Side-chain substitutions in a minibinder against a clostridial ESAT-6-like protein

The target is an ESAT-6-like protein from Clostridium. Its site is a long, mostly helical surface of aromatic and aliphatic side chains interspersed with polar ones.

Target sequence: MADKIRLTVSEIDHTASVFAKNGQDIENVLKALTNEKNKLVSSWEGDAAKAFSSEFDQFAPQVTQFAKLVEQIGQQLKSASKTMQDTDAKVASALHR

Starting 75-residue binder: SEEEAIERATREIVRESGGDPAKALRGFMDLYLEMGEEAIESGDEERFERFKRARRRGFRVIVEHEERVREELSR

A model of the two together, with the target as the first chain:
Amino acid sequence: MADKIRLTVSEIDHTASVFAKNGQDIENVLKALTNEKNKLVSSWEGDAAKAFSSEFDQFAPQVTQFAKLVEQIGQQLKSASKTMQDTDAKVASALHR
Amino acid sequence: SEEEAIERATREIVRESGGDPAKALRGFMDLYLEMGEEAIESGDEERFERFKRARRRGFRVIVEHEERVREELSR
Repeated sequence: MADKIRLTVSEIDHTASVFAKNGQDIENVLKALTNEKNKLVSSWEGDAAKAFSSEFDQFAPQVTQFAKLVEQIGQQLKSASKTMQDTDAKVASALHR
Repeated sequence: SEEEAIERATREIVRESGGDPAKALRGFMDLYLEMGEEAIESGDEERFERFKRARRRGFRVIVEHEERVREELSR
């Protein structure tokens, strides 16, 4: 299904918090897998270990960039929620005149 | 092809992760380590090159999924 789902302010705030936490979680995933890579490589000798370590080191910065993308999505969601709240406040204020 | 198979597997990982980018990444990284270990143990340079291409294609699936999410939120 490619259909979009309309979200309430509360649902957007919750999703924003999940994405912000996920950015940090992704960095923690990278740290854990770096440790796993180091353990794996330490059981090997020679050029194979170096080749795999080099491939991992080339990949790791891309994972960091992905974490930043996820954090940016969280910020965009937070901004959208704030805009919706501000609009609701303006409408409510106008109606109470 | 092996690249297509990795793309399909990665899309399944994304689907199983329920919109959680960190969970999707962890699933892909586990697959990456398994493929890398197999490629190194094979001793086959061509197989290692295929492993590197598979990593690029699989990770692209993960990144592009979240880029589409971001684009949809902008509209």

All structures and outcomes are computational predictions, unconfirmed by experiment. The binder meets the site with helices 2 and 3. Each step modifies the best design so far, the parent, which persists unless replaced. Target residues are labelled as such; all others are the binder's.

1. L25N+I40A+R70Q alters residues touching target I26 and F66 (L25), W44, A48 and F52 (I40), and L69, I73 and Q76 (R70). The predicted binding call is a large loss. No reliable pose emerges; placing polar asparagine against a hydrophobic patch is one plausible cause.

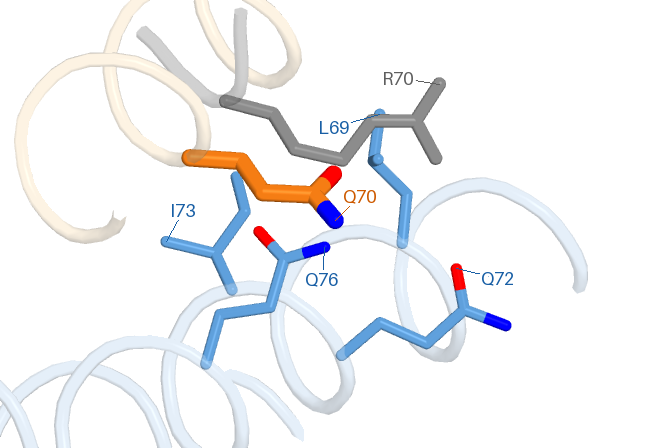
R70Q laid onto the parent's pose, with the old side chain gray, the new orange, and target L69, Q72, I73 and Q76 blue. Dashes in these pictures mark polar contacts in a single prediction; the text counts only contacts that most of the models share.

2. F51I+F59I+I62A shrinks three helix 3 residues: F51 meets target F52 and E55, F59 meets target F59, Q62, V63 and F66, and I62 meets target F66. Under this variant, interaction is predicted to be strongly disfavoured. The binder cannot be placed confidently, perhaps because smaller side chains underfill the aromatic centre.

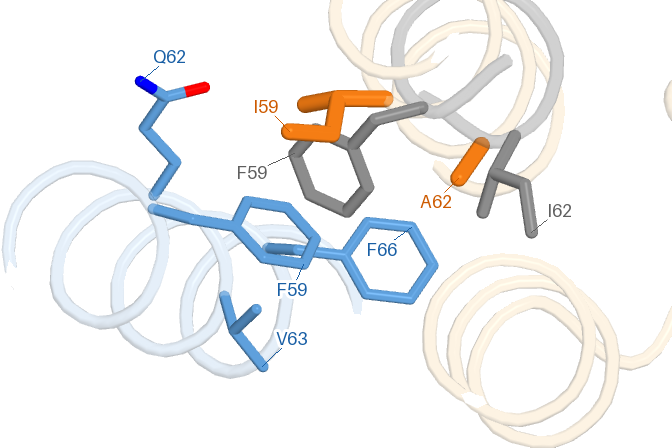
F59I+I62A laid onto the parent's pose, with target F59, Q62, V63 and F66.

3. G19V+I40R+F48I changes a loop glycine grazing target F19, I40 beside target W44, and F48 against target A51 and F52. The variant shows greatly reduced predicted binding. Its pose is uncertain, but arginine's charge probably suits these nonpolar surroundings poorly.

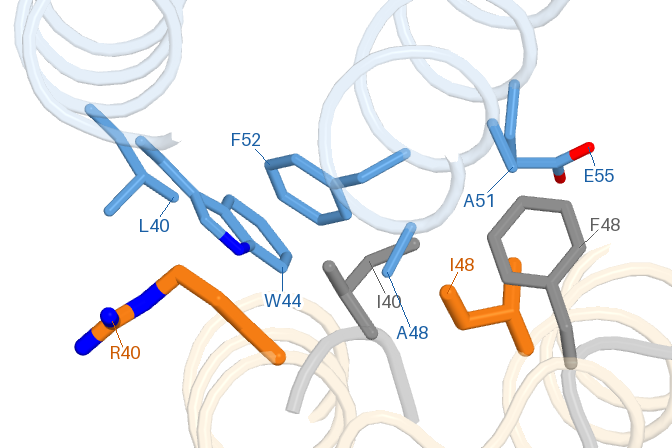
I40R+F48I with target W44, A48, A51 and F52.

4. D30R+I40A+R70Q combines two substitutions from step 1 with a charge reversal at D30, which brushes target L33. The variant is a stronger predicted binder than the parent, and replaces it. R30 has no stable partner, A40 keeps target W44, and Q70 retains target L69 and I73 while hydrogen bonding to target Q76. E41 also reaches target W44. No substitution earns individual credit, but the comparison casts suspicion on L25N in step 1.

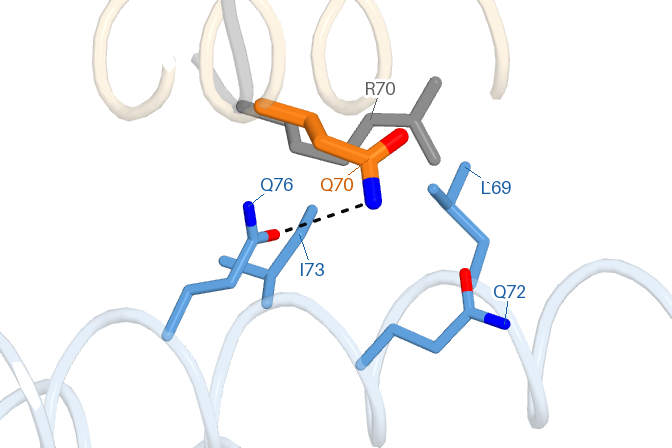
R70Q with target L69, Q72, I73 and Q76.

5. E37R+F48L+S74L changes E37, against target L40 and W44, F48, against target A51 and F52, and S74, which skims target Q76. The binder bearing them is predicted to outperform the parent, and all three are carried forward. R37 keeps only target W44 and L48 only target A51, while L74 reaches target I73. Added hydrophobic contact and arginine's compatibility with tryptophan may both help.

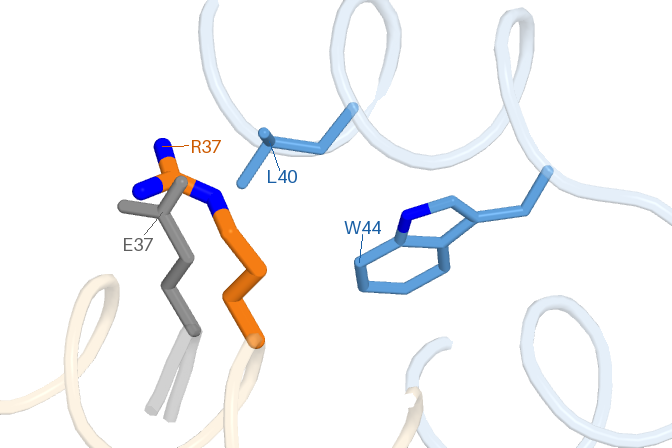
E37R with target L40 and W44.

6. I6F+D20N+F51L alters I6, outside the interface, D20, grazing target N22, and F51, against target F52 and E55. Computed binding is essentially unaltered, so the parent stays. F6 and N20 add no contacts, while L51 keeps target F52, which may suffice. Elsewhere, R30 gains a salt bridge to target E36 and R55 loses its hydrogen bond to target Q62.

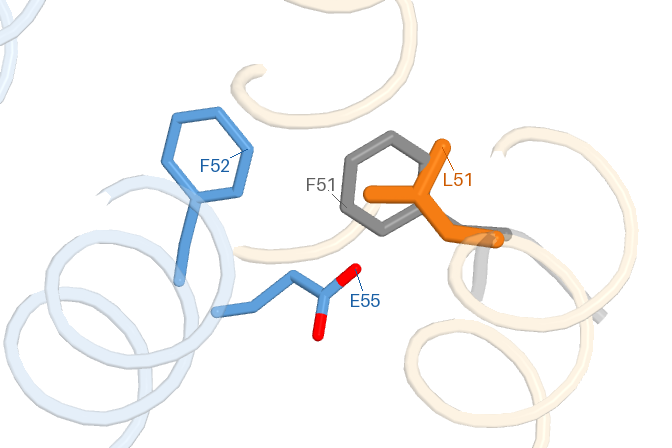
F51L with target F52 and E55.

7. S17A+A39V+V69Q changes two residues without stable target contacts and V69, which brushes target F19. The predicted binding call is a loss. None of the new residues engages the target steadily, and the contacts leave the result unexplained.

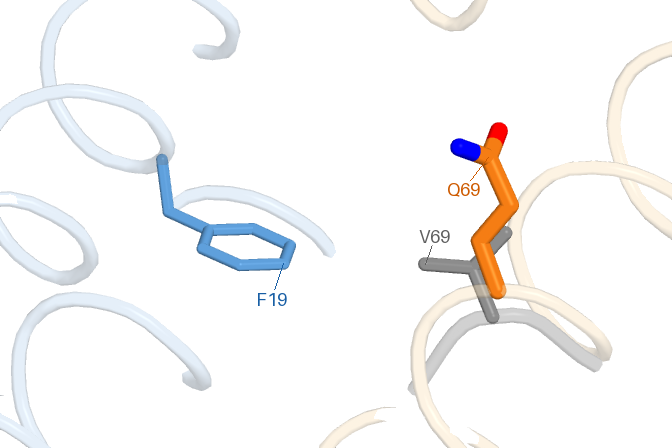
V69Q with target F19.

8. E41D+R55I+Q70R alters E41, now only grazing target W44; R55, which salt-bridges target E55, hydrogen bonds to target Q62 and lies against target F59; and Q70, now hydrogen bonded to the target L69 backbone. Under this variant, interaction is expected to be strongly disfavoured. D41 stays marginal, I55 disengages, and R70 touches only target I73. Lost polar bonds probably matter, although R56 takes over the salt bridge.

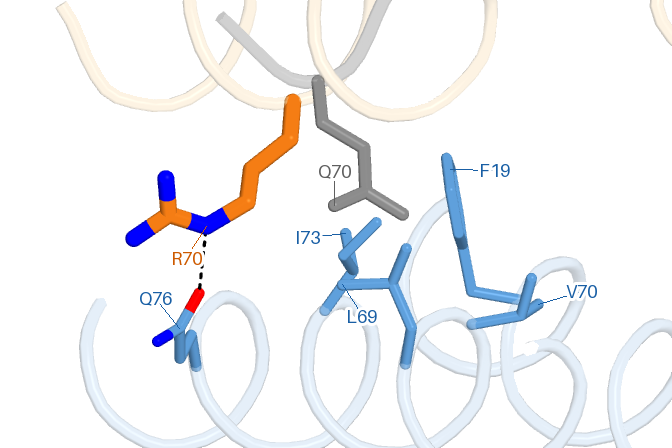
Q70R with target L69, V70, I73 and Q76.

9. R26L+A40F+R55F replaces R26, on target V29, A40, on target W44 and A48, and the salt-bridging R55. The variant shows reduced predicted binding. L26 adds target L33 and F40 adds target A51, F52 and E55, but F55 keeps only target F59. Extra packing apparently fails to offset the missing polar bonds.

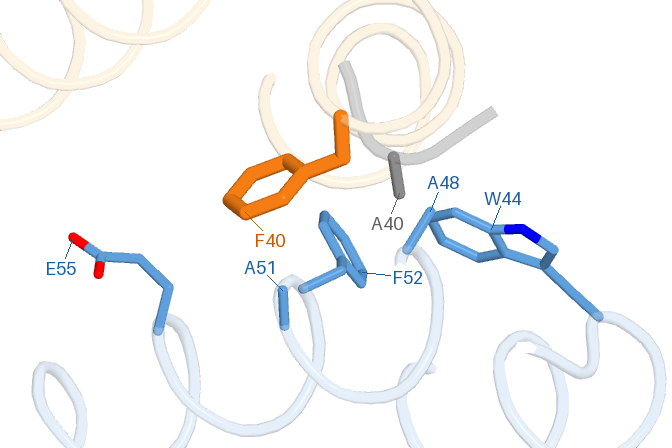
A40F with target W44, A48, A51, F52 and E55.

10. R30A+Y32W+R37A changes the unengaged R30, Y32 among target L33, F52, E55, F56 and F59, and R37 on target W44. The binder bearing them is predicted to fall far below the parent. A30 stays unengaged and A37 still touches target W44, but W32 loses target L33 and F52. The larger ring may fit poorly, and alanine offers little surface.

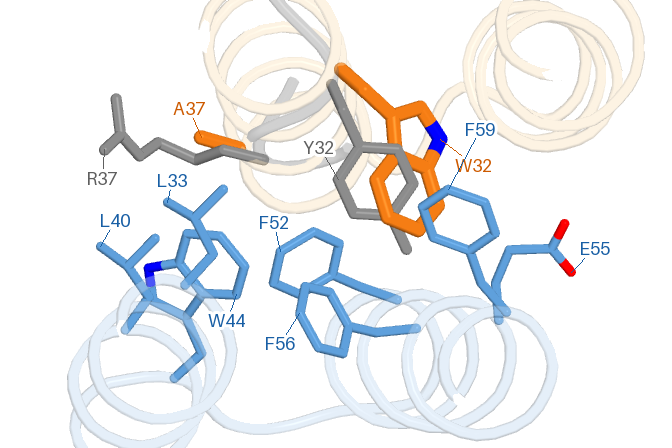
Y32W+R37A with target L33, W44, F52, F56 and F59.

11. E41R+G58S+E66A alters E41, at the edge of target W44, G58, without a stable partner, and E66, against target F66 and V70. Computed binding is weaker. R41 settles on target W44, S58 remains unengaged, and A66 loses target V70. Contacts of P21 and A22 also shift, so the binder may sit less favourably.

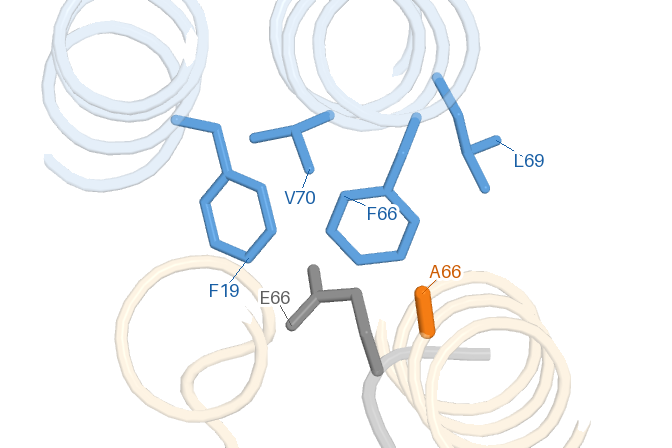
E66A with target F19, F66, L69 and V70.

12. A40F+F59I+E72Y changes A40, beside target W44 and A48, the central F59, and E72, which skims target I5. The predicted binding call is a loss. F40 again broadens its contacts and Y72 makes none steadily, while I59 gives up target Q62, V63 and F66. As in step 2, isoleucine seems too small, though crowding by F40 remains possible.

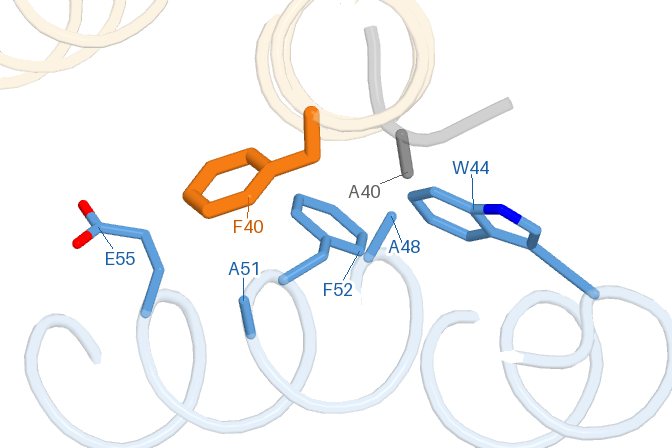
A40F beside target W44, A48, A51, F52 and E55.

13. R26F+E66D+L73Y alters R26 on target V29, E66 on target F66 and V70, and L73 on target F19. Under this variant, modelled interaction is strongly disfavoured. F26 keeps its partner, D66 loses target V70, and Y73 adds target T15. These modest changes hardly explain so large a drop, although aspartate's low helix propensity may contribute.

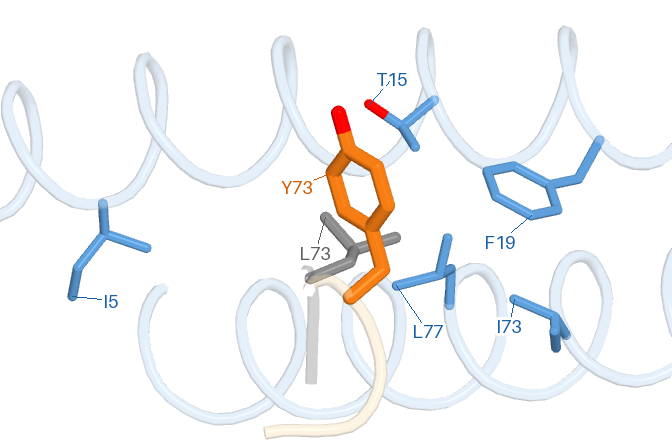
L73Y with target T15, F19, I73 and L77.

14. R37L+E41L+F51Y replaces both charged residues near target W44, together with F51 on target F52 and E55. The variant shows sharply reduced predicted binding. Both leucines touch target W44, but Y51 loses target F52, and Y32 loses target F52 and F56. Since leucine appears tolerated at position 51, the added hydroxyl may be disturbing this aromatic cluster.

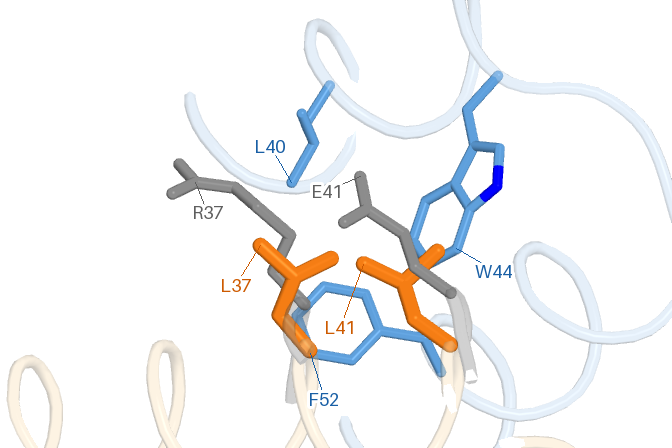
R37L+E41L with target L40, W44 and F52.

15. Y32W+R55N+L74S changes Y32 in the aromatic cluster, R55 at target E55 and Q62, and L74 on target I73. The variant is a weaker predicted binder than the parent. W32 loses target L33, N55 keeps only target F59, and S74 merely brushes target Q76. Asparagine is uncharged and probably too short to replace arginine, though all three substitutions may contribute.

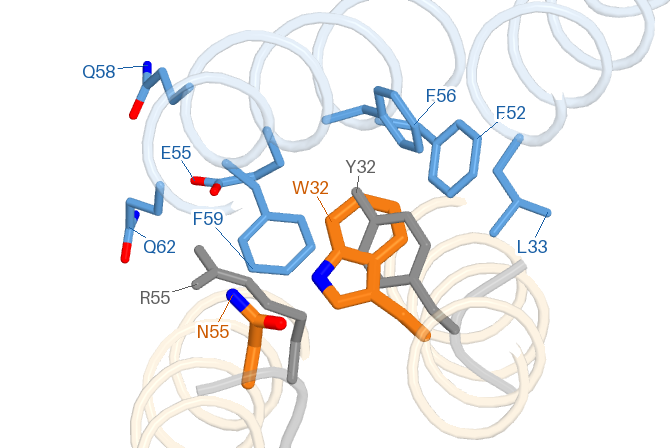
Y32W+R55N with target L33, F52, E55, F59 and Q62.

16. A22G+E67D+L73A shortens A22, on target D25 and I26, E67, grazing target L69, and L73, on target F19. The binder bearing them is predicted to underperform the parent greatly. No dependable pose results. Glycine and aspartate may destabilise their helices, while alanine removes hydrophobic surface.

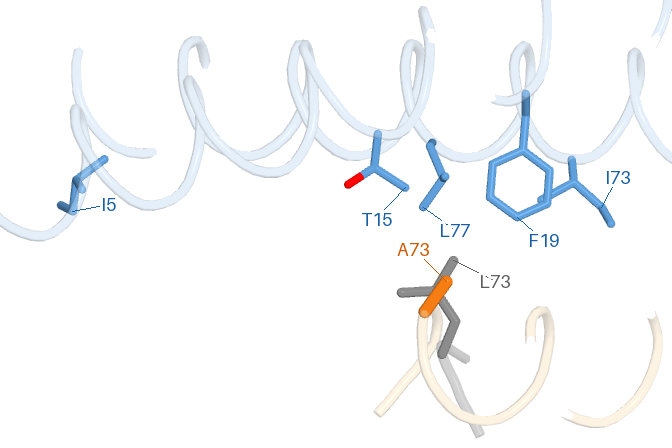
L73A with target T15, F19, I73 and L77.

17. L25F+F28W+L73T alters L25, on target I26 and V29, F28, on target F59, and L73, on target F19. Computed binding is far weaker. The complex is too uncertain to assign contacts; the larger rings may crowd the interface, and threonine may substitute poorly for leucine.

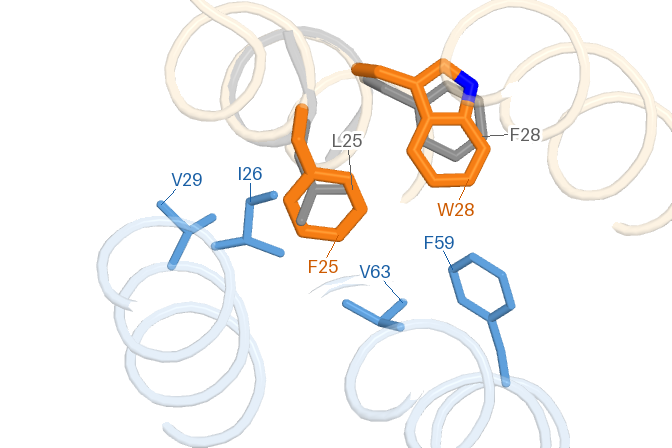
L25F+F28W with target I26, V29, F59 and V63.

18. A22L+L48A+E67F changes A22, against target D25 and I26, L48, against target A51, and E67, at the fringe of target L69. The predicted binding call is a large loss. No trustworthy pose is found, possibly because leucine cannot fit where alanine approaches the target helix.

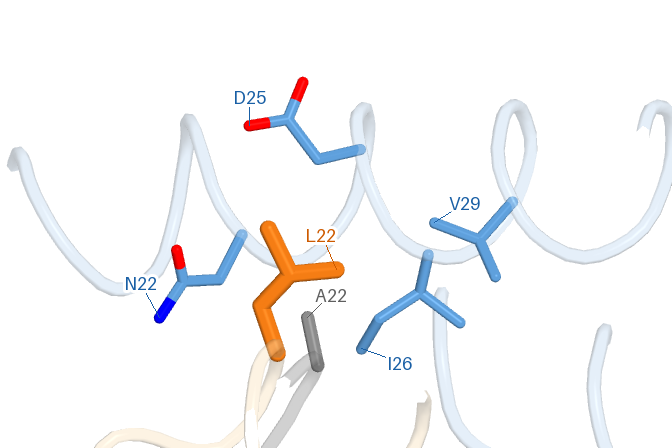
A22L with target N22, D25, I26 and V29.

The best design overall comes from step 5. It carries D30R+E37R+I40A+F48L+R70Q+S74L and is predicted to bind better than the start, with a confidently modelled interface.

Final sequence: SEEEAIERATREIVRESGGDPAKALRGFMRLYLEMGREAAESGDEERLERFKRARRRGFRVIVEHEERVQEELLR

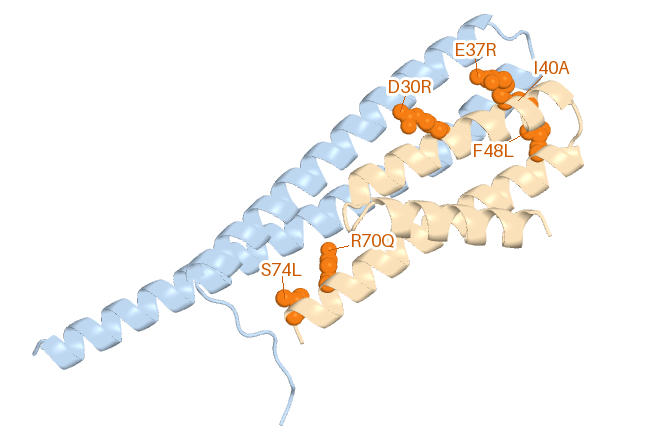
The final complex, with the target pale blue, the binder pale orange and side chains differing from the start as orange spheres.

The predictions favour a closely fitted hydrophobic centre supported by specific polar bonds, although every substitution comes in a group, so individual preferences remain inferences. Binder F28, M29, Y32, F59 and I62 cover target F52, F56, F59 and F66, helped by phenylalanine or leucine at position 51. Arginine at 55 suits target E55 and Q62, and glutamine at 70 suits the target L69 backbone. Near target W44, the favoured combination is R37, A40 and L48. Towards the other end, it is alanine at 22 and leucines at 25, 73 and 74.

The predictions disfavour variants that remove R55, shrink binder F59 or E66, enlarge F28 or Y32, put tyrosine at 51, put arginine or phenylalanine at 40, or change size or polarity at 22, 25 and 73. Added bulk and extra contacts do not by themselves bring tighter predicted binding.